The site on this target, a colicin immunity domain-containing protein from Campylobacter, poses a mixed chemical problem. Its largely helical surface sets exposed aromatic rings beside a run of acidic side chains, so a binder must cover greasy patches without stranding the neighboring charges. The binder here is an antibody Fv. None of the designs has been made or assayed, and all structures and binding effects are computed.

Target sequence: MMILLNTINGSSFVIYNNFLTLMKDFANDKIDASTYQTQFFKLLHKNDGFFNNYYDVMQSLFYDVEEYCPIKELRNAGEIDEIALKNSTINTLNQIKP

Starting design: VH: QVQLVQSGAEMKKPGSSVKVSCKASGGSINTRMTDWVRQAPGQGLEWMGGILPRFDFPKYAEKFQGRLTITADRATNTAYMELSSLRFEDTAIYYCARKSLNRASRYTFAYWGQGTLVTVSS VL: DIVMTQSPLSLPVTPGEPASISCRSNQSLLGTNGNNLLNWYLQRPGQSPQVLIYFASNRIPGVPDRFSGSGSGTDFTLKISRVEAEDVGVYYCMQTKGWTKTFGPGTKVDIK

Numbering is sequential along each chain rather than by an antibody scheme. Binder residues carry a VH or VL label, and unlabeled residues belong to the target. Each step edits the reference, meaning the best design so far, which is initially the starting design.

Step 1 combines VH R103I and VH Y107S in CDR-H3. VH R103 forms salt bridges with D64 and E67 and rests against G78, while VH Y107 lies against Q59 and Y63. The predicted effect on binding is negative. The variant cannot be placed reliably on the target, so its contacts are unknown. Losing a charge and an aromatic ring together is a plausible cause, but their shares cannot be separated.

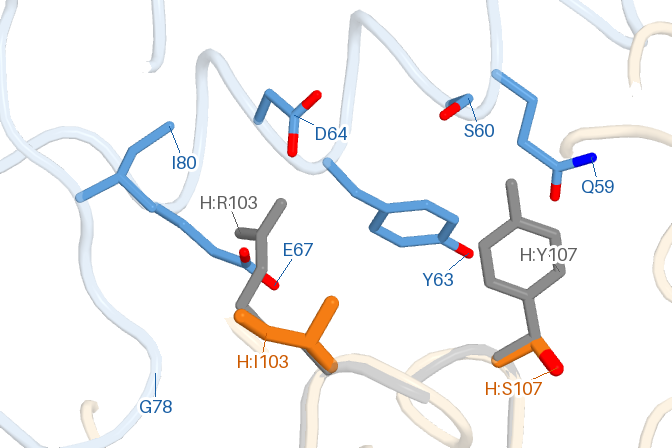
VH R103I and VH Y107S, laid onto the reference pose near target Y63, D64 and E67, with old side chains gray, new ones orange and target residues blue. Here and below, any dashes link polar atoms that lie close in one sampled model; the discussion ignores those that don't recur across predictions.

Step 2 makes VH F57W and VH L101I. VH F57, in CDR-H2, sits against F41, L44, H45 and F62, whereas VH L101, in CDR-H3, only grazes A77 and G78. In the prediction, this pair matches the reference. The tryptophan keeps L44 and F62 but trades F41 and H45 for F51, the isoleucine stays peripheral, and VL W99 gains contact with N52. The larger ring appears to redistribute hydrophobic contact without net benefit, and neither edit is kept.

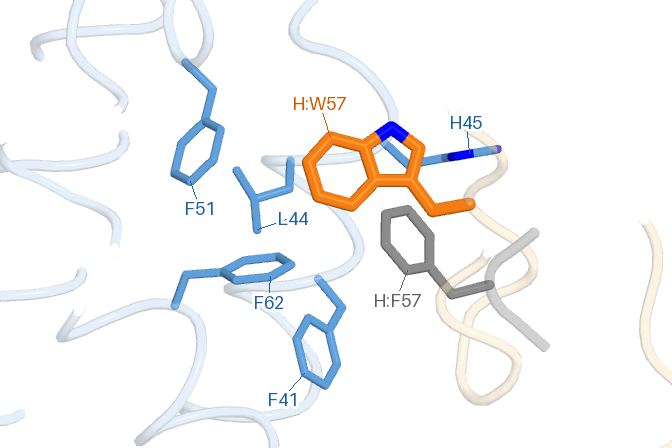
VH F57W among target F41, L44, H45, F51 and F62.

Step 3 pairs VH R106Y with VL G31R. VH R106, in CDR-H3, hydrogen-bonds to the side chain and backbone of S60, lies against Y63, and forms salt bridges with D64 and E67. VL G31, in CDR-L1, brushes D56. If these edits were made, binding would probably be compromised. No dependable pose emerges. Tyrosine cannot form the salt bridges, and arginine may crowd a position that held glycine, so either edit could be responsible.

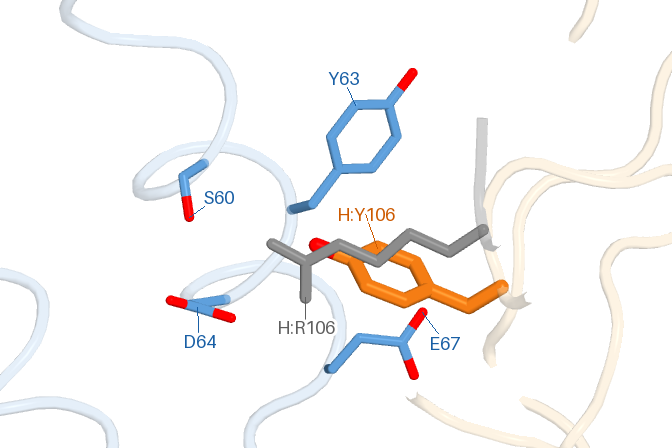
VH R106Y with target S60, Y63, D64 and E67.

Step 4 applies VH R103K and VH R106L, replacing two arginines that each pair with D64 and E67. The computed effect on binding is neutral. The lysine bridges only to D64, the leucine rests on S60 and Y63, and the pose shifts. VH L52 gains Y63, and VH R54 and VH F55 gain E66, while VH M33 loses F62, VH K99 loses Y63 and VL T96 loses its bond to Q59. The new arrangement may offset the missing salt bridges, but the reference stays.

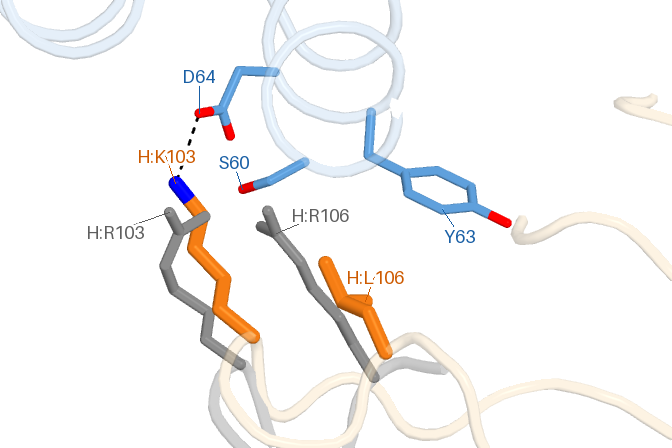
VH R106L and VH R103K near target S60, Y63 and D64, with the old binder laid onto the new pose.

Step 5 is VL G98L in CDR-L3, where the glycine backbone hydrogen-bonds to Y55. The variant is predicted to bind about as well as the reference. The leucine only skims Y55. VL N33 gains a hydrogen bond to Q95, while VH R32 and VH R103 lose interactions with E67 and VH M33 loses F62. The position seems to accept bulk without using it, and the edit is dropped.

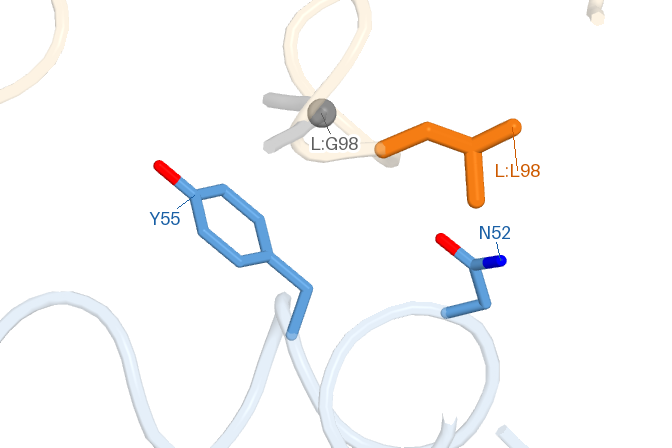
VL G98L beside target N52 and Y55.

Step 6 combines VH R32F and VL T32S, each in the first CDR of its chain. VH R32 lies against E67 and forms a salt bridge with it. VL T32 bonds to D56 through its backbone and side chain and touches V57. With these edits, binding would probably be unaffected. The phenylalanine makes only glancing contact with E66, the serine keeps just the backbone bond to D56, and VH M33 and VH F57 lose F62. The contacts do not explain why these losses cost so little, and the reference is unchanged.

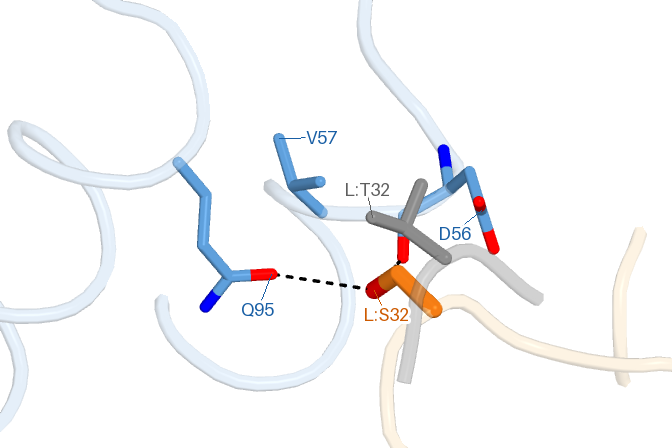
VL T32S with target D56, V57 and Q95.

Step 7 is VH K99R in CDR-H3, where the lysine lies against Y63. The predicted effect on binding is strongly positive. The arginine keeps Y63 and adds salt bridges with E66 and E67, while VH R32 gains contact with E66 and VH F55 with T38. Both residues are cationic, so geometry is the likely difference: arginine reaches farther, and its flat guanidinium group can donate hydrogen bonds to two carboxylates at once. The variant becomes the reference.

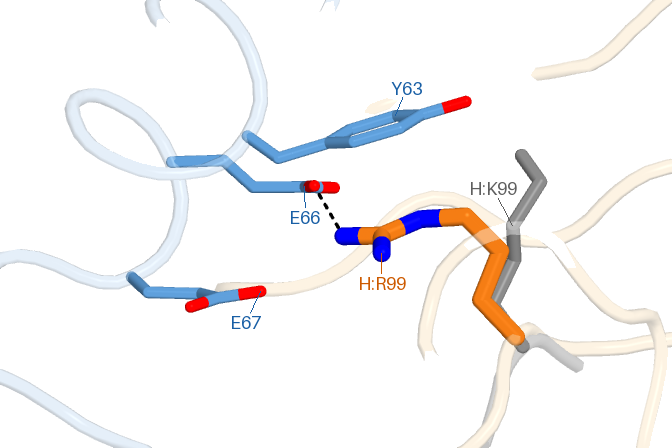
VH K99R with target Y63, E66 and E67.

Step 8 makes VH R99G and VL G98S. VH R99 engages Y63, E66 and E67, and VL G98 has only marginal contact with Y55 in this reference. The pair is predicted to underperform the reference by a wide margin. The glycine holds no stable contact, and the serine remains marginal. VH R32 and VH M33 lose their interactions with E66, and a new salt bridge from VH R32 to E67 does not compensate. Removing the arginine is the likelier cause, given step 7, although the serine is not tested alone.

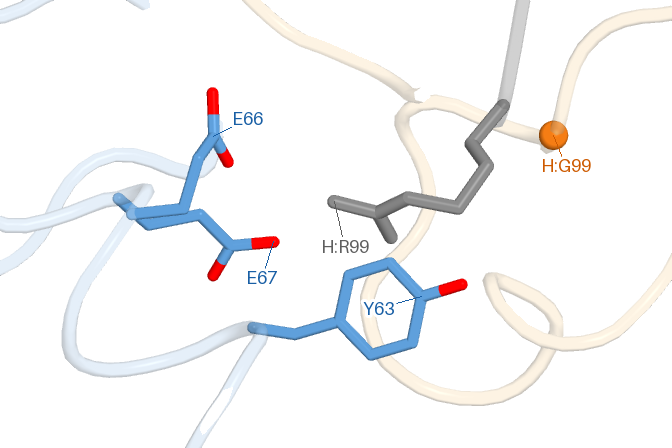
VH R99G with target Y63, E66 and E67.

Step 9 is VL K101R in CDR-L3, where the lysine hydrogen-bonds to Y55 and Q59. If this edit were made, binding would probably be weakened. The arginine keeps Q59 but exchanges Y55 for Y63. Several VH contacts rearrange, with VH F55 losing T38 and VH D56 losing a backbone bond to H45. The substitution is the same as in step 7, but here it finds no carboxylate, and its extra reach may only disturb an existing polar network.

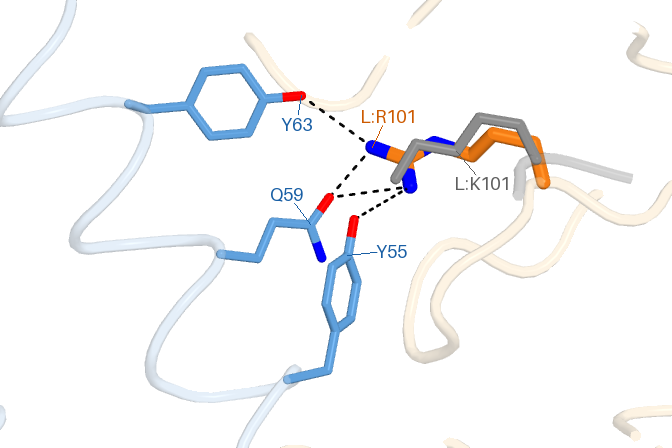
VL K101R with target Y55, Q59 and Y63.

Step 10 combines VH F55W and VH R99F. VH F55, in CDR-H2, covers Q37, T38 and F41, and VH R99 links Y63, E66 and E67. The computed effect on binding is strongly negative. The tryptophan retains all its predecessor's partners and adds a backbone hydrogen bond to H45. The phenylalanine keeps Y63 but cannot form salt bridges, and VH M33 loses its bond to E66. This suggests that contact with Y63 is insufficient at VH position 99, though the tryptophan's own effect is unresolved.

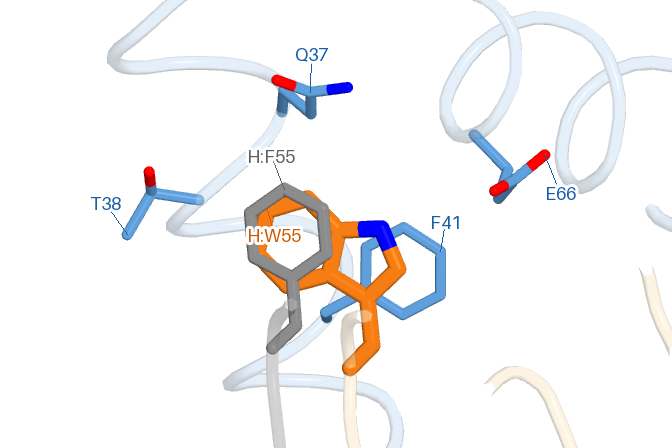
VH F55W with target Q37, T38, F41 and E66.

Step 11 makes VH L52K and VH R54W in CDR-H2. VH L52 sits against F41 and E66, while VH R54 only brushes Q37 and Y68 in this reference. The variant is predicted to fall far short of the reference. It has no trustworthy pose from which to read contacts. A charge next to F41 may be costly despite the nearby glutamate, or the bulky tryptophan may not fit.

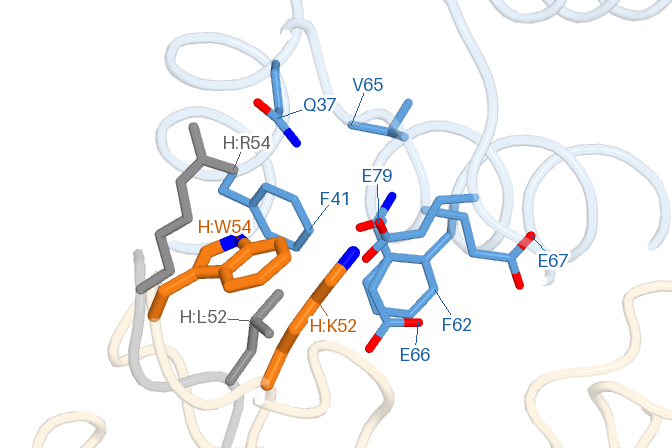
VH L52K and VH R54W, laid onto the reference pose near target Q37, F41, F62 and E66.

Step 12 applies VH R99K and VH R103K. VH R99 bridges to E66 and E67 beside Y63, and VH R103 bridges to D64 and E67 while touching G78 and I80. With these edits, binding would probably be severely compromised. VH K99 contacts and hydrogen-bonds to Y63, VH K103 merely grazes D64 and I80, and neither forms a salt bridge. Net charge is unchanged, which again points to the shape of arginine. Undoing step 7 could explain much of the loss by itself.

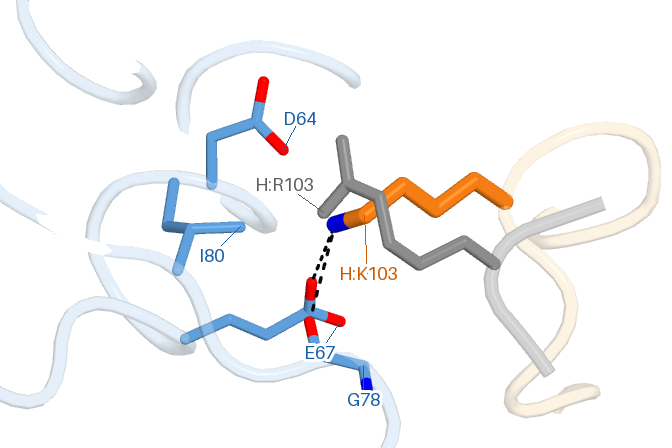
VH R103K with target D64, E67, G78 and I80.

Step 13 pairs VH R99A with VH R106H. Both arginines flank Y63 and bridge to E67, with VH R99 also reaching E66 and VH R106 reaching S60 and D64. The predicted effect on binding is strongly negative. The model finds no reliable placement for the variant. Alanine is small and histidine is mostly uncharged at neutral pH, so the acidic cluster probably loses two partners at once.

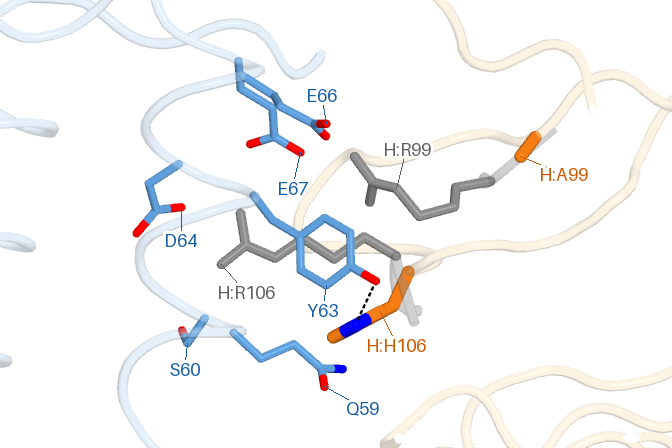
VH R106H and VH R99A with target S60, Y63, D64, E66 and E67.

Step 14 combines VH P58E in CDR-H2 with VL G98Q. The proline makes only slight contact with H45, as does the glycine with Y55. In the prediction, this pair outperforms the reference. The glutamate hydrogen-bonds to H45, while the glutamine stays marginal. VL W99 gains L44, but VH D56 loses its backbone bond to H45 and VL K101 its bond to Q59. A carboxylate is a good acceptor for histidine and may explain the gain, though neither edit is isolated. Both are carried into the new reference.

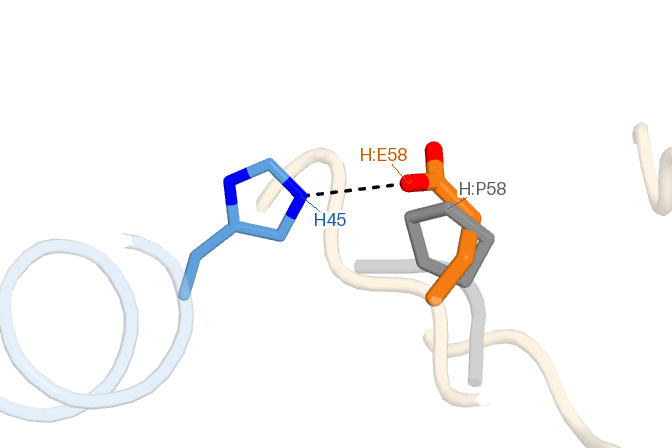
VH P58E with target H45.

Step 15 is VH R106T, replacing the arginine that engages S60, Y63, D64 and E67. If this edit were made, binding would probably be much weaker. The threonine scarcely reaches Y63 and loses the other partners. VH R32 trades its packing against E66 and E67 for a salt bridge to E67, and VH F57 loses H45. Threonine is probably too short to supply either the polar network or the nonpolar contact that leucine offers in the shifted pose of step 4.

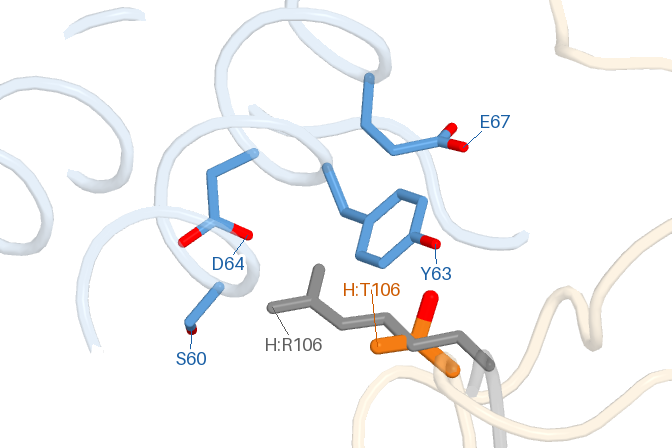
VH R106T with target S60, Y63, D64 and E67.

Step 16 is VH L101S, at the leucine that grazes A77 and G78. The computed effect on binding is neutral. The serine is equally peripheral, while VH R32 gains a hydrogen bond to the E66 backbone and contact with E79. Together with the isoleucine of step 2, this suggests that the side chain here contributes little. The edit is not kept.

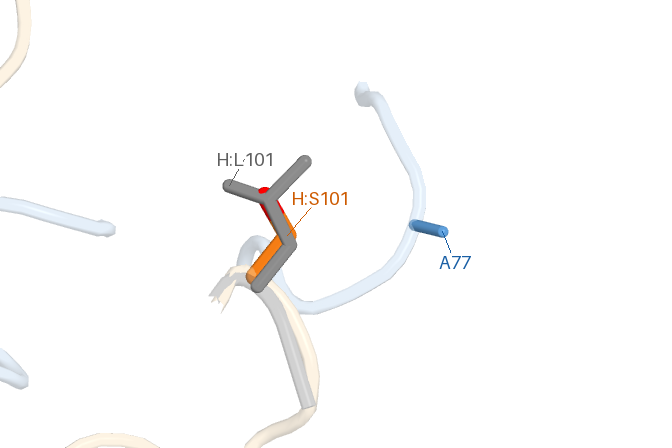
VH L101S beside target A77.

The best design overall is that of step 14, carrying VH K99R, VH P58E and VL G98Q. It is predicted to bind far better than the starting design, with a confidently modelled interface.

Final design: VH: QVQLVQSGAEMKKPGSSVKVSCKASGGSINTRMTDWVRQAPGQGLEWMGGILPRFDFEKYAEKFQGRLTITADRATNTAYMELSSLRFEDTAIYYCARRSLNRASRYTFAYWGQGTLVTVSS VL: DIVMTQSPLSLPVTPGEPASISCRSNQSLLGTNGNNLLNWYLQRPGQSPQVLIYFASNRIPGVPDRFSGSGSGTDFTLKISRVEAEDVGVYYCMQTKQWTKTFGPGTKVDIK

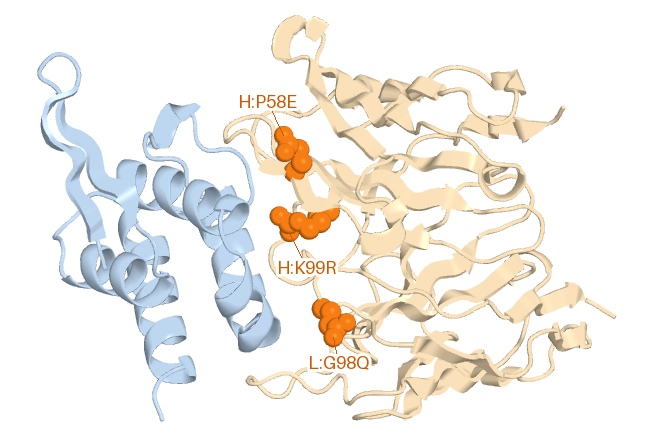
The whole final complex, with the target pale blue, the binder pale orange and side chains that differ from the start as orange spheres.

Against this target, the predictions favor arginines in CDR-H3 that converge on D64, E66 and E67 around the ring of Y63. The evidence is clearest for VH R99, which lysine does not match, and for VH R106, where threonine is costly and leucine is tolerated only with a second edit and a shifted pose. VH R103 completes the network, although it is never varied alone.

On the hydrophobic patch of F41, L44, F51, Y55 and F62, the favored design presents VH M33, VH L52, VH F55, VH F57 and VL W99, and enlarging the phenylalanines shows no benefit in the pairs tried. Around these it places polar partners: VH E58 at H45, VH K59 at D48, VL T32 at D56 and VL K101 at Y55. VH position 101 and VL position 98 appear permissive. The predictions disfavor shortening or neutralizing the central arginines, and swapping lysine for arginine at VL position 101, where the longer side chain gains no acidic partner.